Scientist: The target is a DKNYY family protein from an unclassified Flavobacterium: MKYITILVFLFGLNMFAQDSIVMKQSKSVMFSNWYVFYADSTFKHYFQTDDGQMWFGVGNYEDKGRKRILKFKDPDLNFKWIVKAHYESNFERILTRKKSRFKSKDYYHTSRRKFVYFEPVKKQ

The starting nanobody, numbered sequentially along its chain, is: EVQLVESGGGLVQAGGSLRLSCAASGSTLSDNFNRWYRQAPGKQRELVASIDFSGDTEYVDSVKGRFTISRDNAENTLYLQMNSLKPEDTAVYYCWDFKITEEPEFYWGQGTQVTVSS

Colleague: Nothing here is measured in a lab: the structures are predicted, and each effect is called from how a model scores the interface.

Scientist: What happens with D to N at position 52 and S to D at 54 in CDR2, plus F to L at 98 in CDR3?

Colleague: This variant is superior by the score and becomes the parent, the design to beat. D52 only grazed the target, whereas N52, whose amide can donate hydrogen bonds, bonds to the backbone of target S28. Position 54 gains a salt bridge with target K24, despite the like charge of target E119 nearby. L98 still touches target W34 and Q48 but loses M54. The polar gains plausibly help, though no mutation is tested alone.

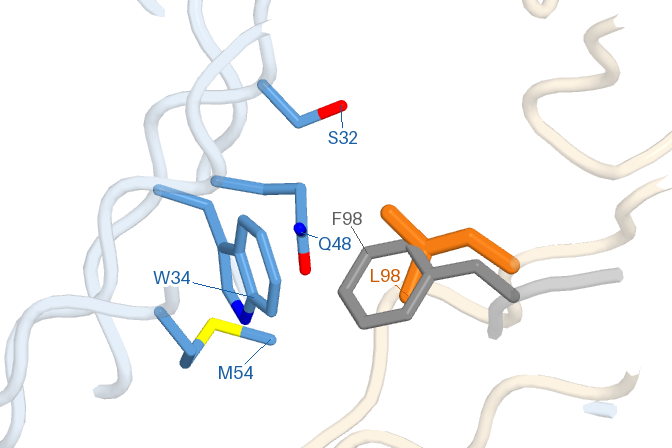
F to L at 98 near target W34, Q48 and M54, with the old side chain gray, the new one orange and target residues blue. Each close-up shows one of several predicted models, with close polar atoms joined by dashes; some don't hold up in repeat predictions, and the text doesn't count them.

Scientist: What about W to H at 96 and I to M at 100, both in CDR3?

Colleague: They are predicted to be tolerated, with no real change, so the parent stays. H96 hydrogen-bonds to target Q48 where tryptophan packed, and M100 rests on target K24 and W34 as isoleucine did. Binder R35 gains hydrogen bonds to target S32 and Q48, but the binder loses those to the backbone of target T49 and D50, perhaps an even trade.

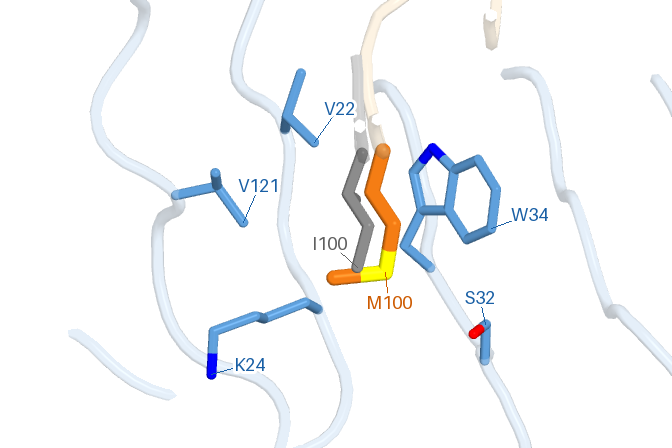
I to M at 100 beside target K24 and W34.

Scientist: And F to Y at 53, T to H at 101 and P to F at 104?

Colleague: That variant is far inferior by the score, and the model cannot place it reliably. In the parent, F53 leans on target K24, the backbone of T101 bonds to target W34, and P104 nestles against target W34, Y46 and M54. Larger rings might crowd this part of CDR3, but there are no dependable new contacts to show it.

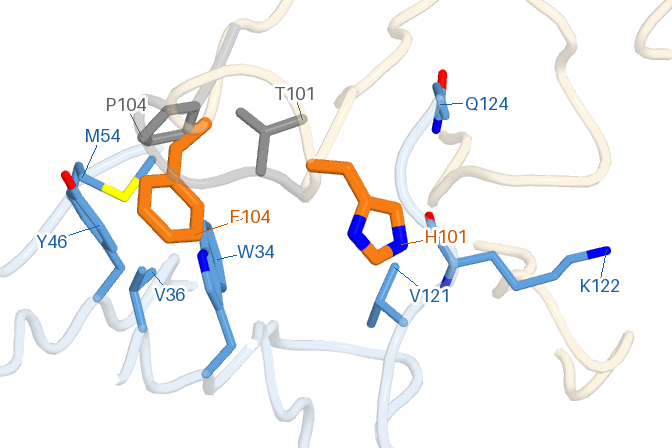
P to F at 104 and T to H at 101, overlaid on the parent's pose near target W34, Y46 and M54.

Scientist: Suppose we take T to P at 57, I to R at 100 and P to D at 104?

Colleague: The combination is predicted to be severely damaging, again leaving no trustworthy pose. T57 in CDR2 only brushed target V29. R100 would bring positive charge toward target K24, and D104 would put a carboxylate on a largely nonpolar patch. Either could be costly, as could proline's constraint on the backbone.

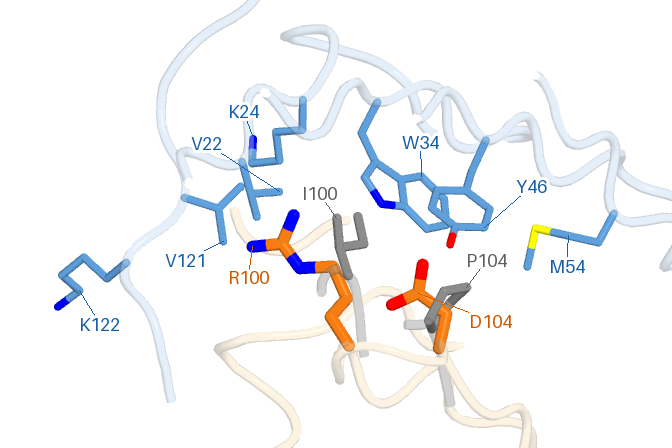
P to D at 104 and I to R at 100, overlaid on the parent's pose near target K24, W34, Y46 and M54.

Scientist: How do K to I at 99 and E to L at 103 fare in CDR3?

Colleague: By the score they are far inferior, and the binder's placement is uncertain. K99 had just a faint contact with target Q124, while E103 formed a salt bridge with target K44. Leucine cannot pair with that charge, which may contribute, though I99 could also be responsible.

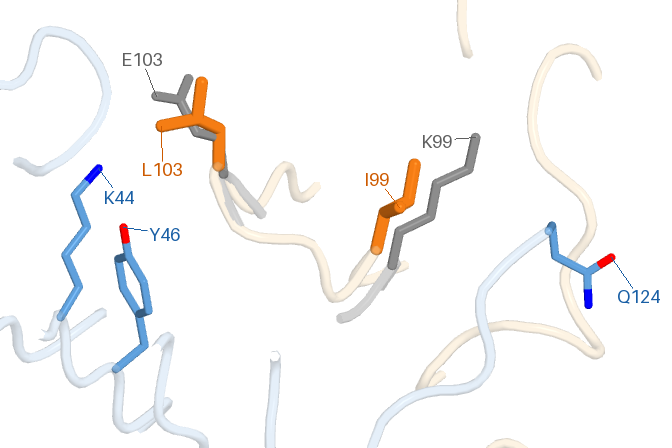
E to L at 103 and K to I at 99, with target K44, Y46 and Q124.

Scientist: What of R to K at 35 in CDR1, with T to V at 57 and E to Q at 58?

Colleague: These are predicted to be damaging. R35 hydrogen-bonded to the backbone of target M30 and T49. K35 keeps the first bond but swaps T49 for Q48, so arginine's broader head may span this site better. Positions 57 and 58 keep their contacts, while binder P104 loses target M54.

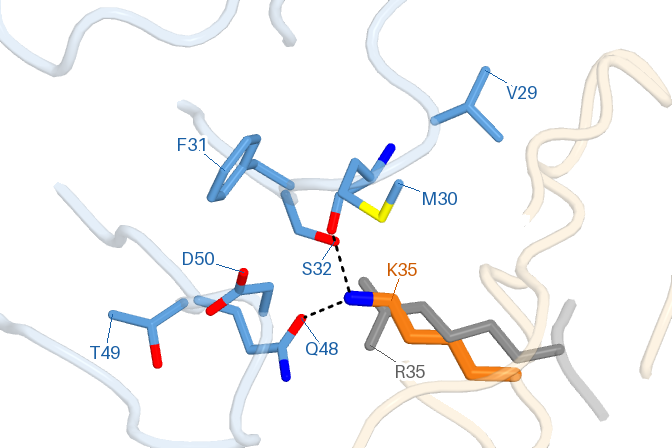
R to K at 35 among target M30, Q48 and T49.

Scientist: Next, N to L at 32 and F to H at 33 in CDR1, with E to T at 102 in CDR3?

Colleague: The score rates this variant inferior. Position 32 has no stable contact either way, and H33 replaces packing against target S28 and S32 with a hydrogen bond to S32. T102 retains target V36 and the backbone bond to Y46, but loses glutamate's hydrogen bond to S20 and salt bridge with K123. The shorter, neutral side chain is a likely cost.

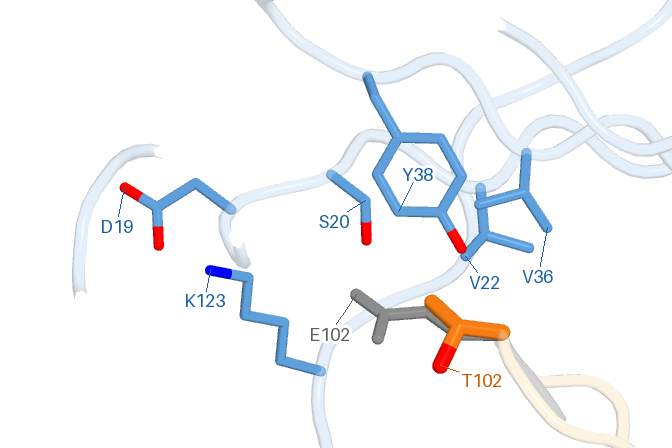
E to T at 102 near target S20, V36 and K123.

Scientist: And F to N at 33 with T to S at 101?

Colleague: This pair is predicted to be advantageous and forms the new parent. N33 hydrogen-bonds to target S32, a hydroxyl that phenylalanine merely lay against. S101 preserves the backbone bond to target W34, and binder P104 picks up target W81. Since H33 also bonded to S32 in an inferior variant, that bond alone does not ensure a gain.

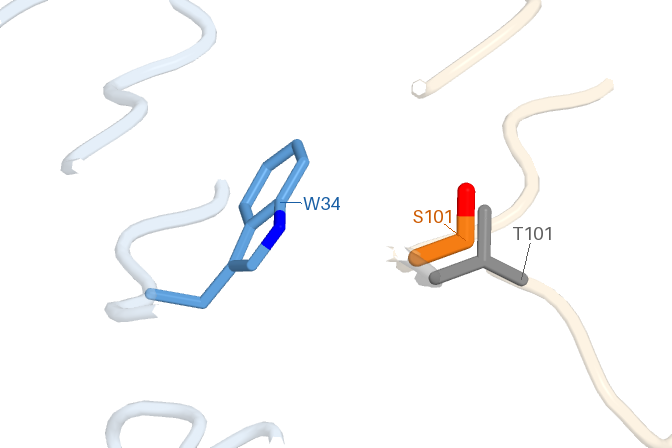
T to S at 101 beside target W34.

Scientist: What about F to S at both 53 in CDR2 and 106 in CDR3?

Colleague: The variant is superior by the score, so both carry forward. S53 hydrogen-bonds to target K24 where the ring had packed. S106 gives up contact with target M54, and binder P104 loses W81. Neither ring seems essential, but the contacts do not fully explain the gain.

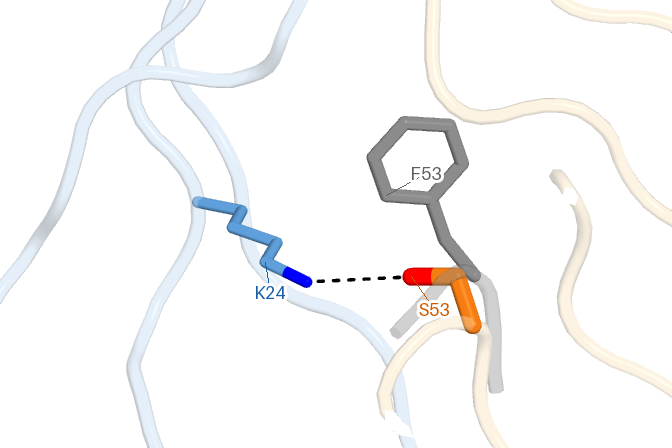
F to S at 53 beside target K24.

Scientist: Then D to S at 31, S to D at 53 and D to N at 54?

Colleague: They are predicted to be tolerated, about level with the parent, which stays. The salt bridge to target K24 moves from binder position 54 to 53, and N54 removes the like charge near target E119. S31 loses aspartate's hydrogen bond to target Q124. K24 apparently accepts an acidic partner from either position.

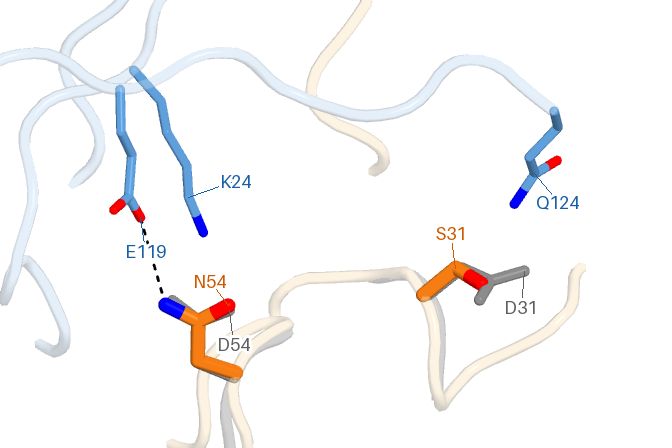
D to N at 54 and D to S at 31, with target K24, E119 and Q124.

Scientist: How about N to G at 52, S to V at 101 and P to V at 104?

Colleague: The prediction is that they are highly damaging, with no dependable pose. Glycine removes the side chain that met target S28 and V29. The valines alter the stretch of CDR3 lying against target W34, where proline's rigid ring may hold the loop's shape. The three effects cannot be separated.

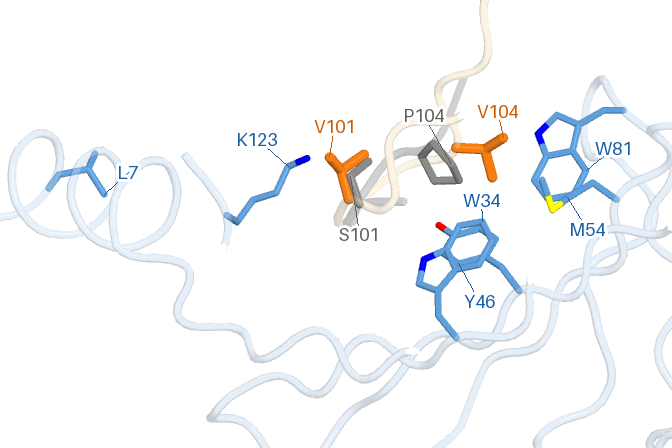
P to V at 104 and S to V at 101 near target W34, Y46 and M54.

Scientist: What do D to Y at 56 in CDR2 and E to D at 103 do?

Colleague: They leave the variant inferior by the score. Y56 lies against target K27, whereas aspartate skimmed V29. D103 keeps the salt bridge with target K44. Next door, binder E102 gains hydrogen bonds to target Y38 and, through the backbone, K44, but loses K123. These contacts offer no clear reason for the decline.

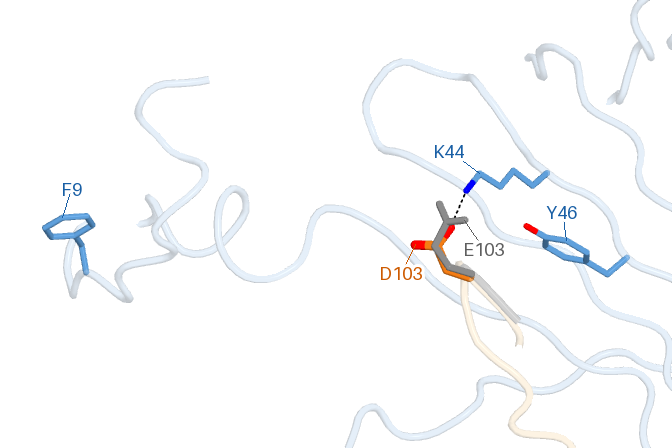
E to D at 103 near target K44 and Y46.

Scientist: And D to Y at 54 with E to V at 102?

Colleague: That is predicted to be strongly damaging. Y54 exchanges the salt bridge for packing against target K24 and hydrogen bonds to K24 and E119. V102, like threonine earlier, keeps target V36 and Y46 but loses S20 and K123. Binder D31 also loses its bond to target Q124. The repeated pattern suggests that position 102 needs a long polar side chain.

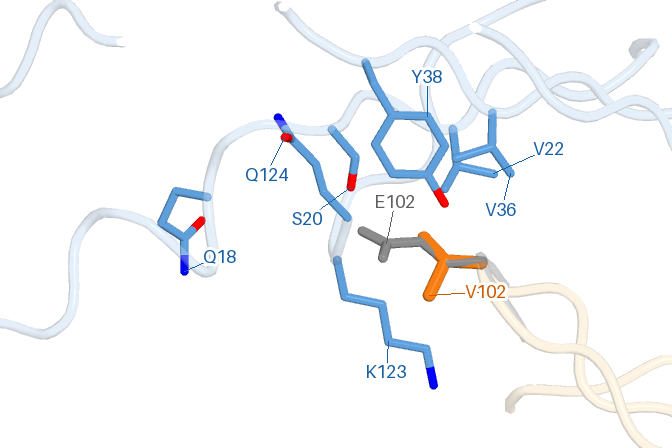
E to V at 102 near target S20, V36 and K123.

Scientist: What if K to I at 99 comes with E to P at 102?

Colleague: The result is far inferior by the score. I99 loses target Q124, and P102 keeps none of glutamate's contacts, even the backbone bond to target Y46. Proline has no backbone NH to donate, so it may disrupt pairing with the target's strand. Binder S101 also loses its bond to target W34, and binder D54 its salt bridge.

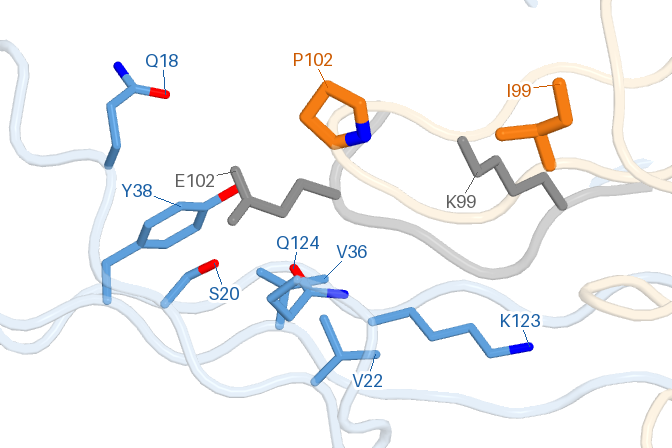
E to P at 102 and K to I at 99, with target S20, V36, K123 and Q124.

Scientist: How does it go with N to D at 33, S to L at 53 and E to D at 103?

Colleague: This set is predicted to be advantageous and becomes the parent. D33 keeps the hydrogen bond to target S32 and takes over the salt bridge with K24 from binder D54. L53 trades serine's hydrogen bond for nonpolar contact with target K24 and V121. D103 still pairs with target K44, and binder E102 again gains Y38 and K44 while losing K123. That shift also appeared in an inferior variant, so the fit around K24 may explain more.

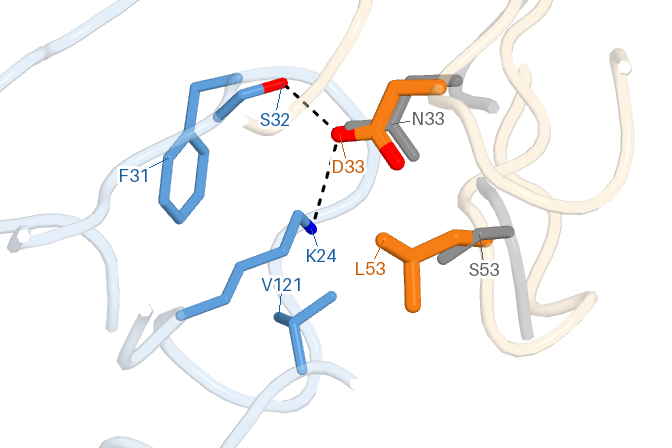
N to D at 33 and S to L at 53, with target K24, S32 and V121.

Scientist: What about D to E at 33, N to T at 52 and D to L at 103?

Colleague: By the score, the variant is inferior. E33 maintains the bonds to target K24 and S32. T52 still touches target V29 but drops the backbone bond to S28, and L103 forfeits the salt bridge with target K44. Those polar losses are the likelier causes.

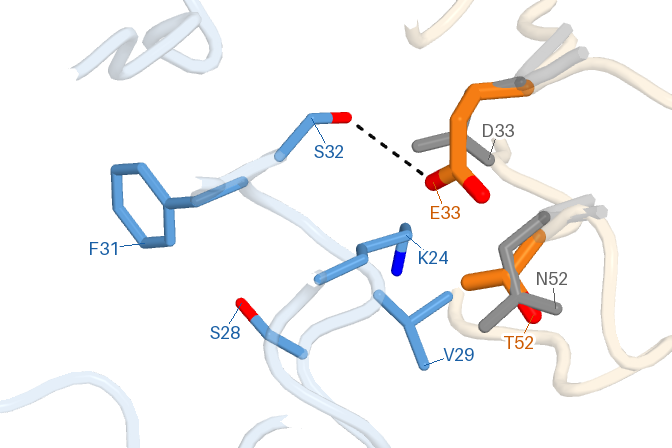
D to E at 33 and N to T at 52 near target K24, S28, V29 and S32.

Scientist: And S to N at 50 in CDR2 with D to H at 103?

Colleague: They are predicted to be damaging. S50 sat against target V29 and M30 and bonded to the backbone of V29. The larger asparagine hardly reaches V29, suggesting a poor fit in a tight spot. H103 loses the salt bridge with target K44, and binder E102 regains K123 but loses its backbone bond to K44.

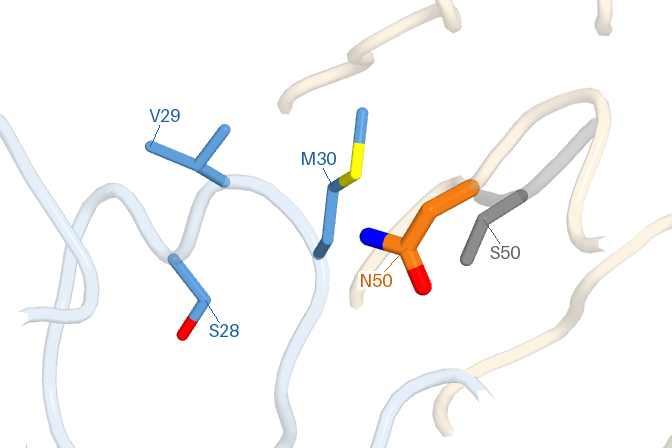
S to N at 50 near target S28, V29 and M30.

Scientist: What happens with D to Q at 33, I to K at 51 and E to H at 102?

Colleague: The score puts this variant far below the parent. Q33 bonds to target S32 and the backbone of V29 but lacks the charge to pair with K24. Position 51 remains marginal to the interface. H102 loses the bonds to target S20, Y38 and K44, and binder D103 loses its salt bridge. Removing two acids seems to unravel polar contacts at both sites.

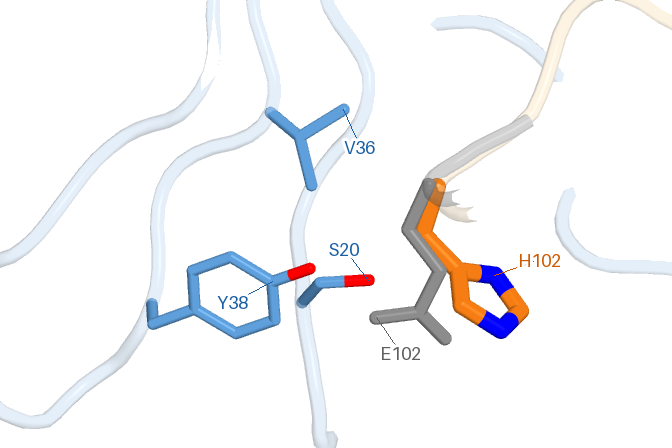
E to H at 102 near target S20, V36 and Y38.

Scientist: Which design is best overall?

Colleague: The current parent, which is far superior to the start by the score and has a confidently predicted interface. It carries D33, N52, L53, D54, L98, S101, D103 and S106: EVQLVESGGGLVQAGGSLRLSCAASGSTLSDNDNRWYRQAPGKQRELVASINLDGDTEYVDSVKGRFTISRDNAENTLYLQMNSLKPEDTAVYYCWDLKISEDPESYWGQGTQVTVSS

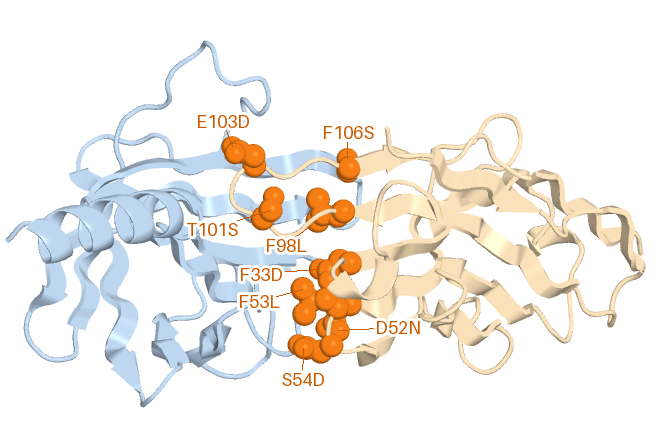
The final complex, with the target pale blue, the binder pale orange and side chains that differ from the start as orange spheres.

Scientist: So what does this target want from a binder?

Colleague: The predictions favor a CDR3 that lies along the target's strands, with backbone bonds from binder positions 101 and 102. They favor glutamate at 102 to reach target S20 and Y38, an acid at 103 for target K44, and nonpolar L98, I100 and P104 around target W34.

Target K24 appears to suit an acidic partner, supplied by binder D33 in the best design, with L53 alongside. The target's loop backbone takes hydrogen bonds from binder R35, Y37, a small S50 and N52.

The predictions argue against replacing E102 or P104, removing the charge at 103, or putting isoleucine at 99, since every variant that does so is inferior. All these mutations come in combinations, so each single-position preference remains an inference.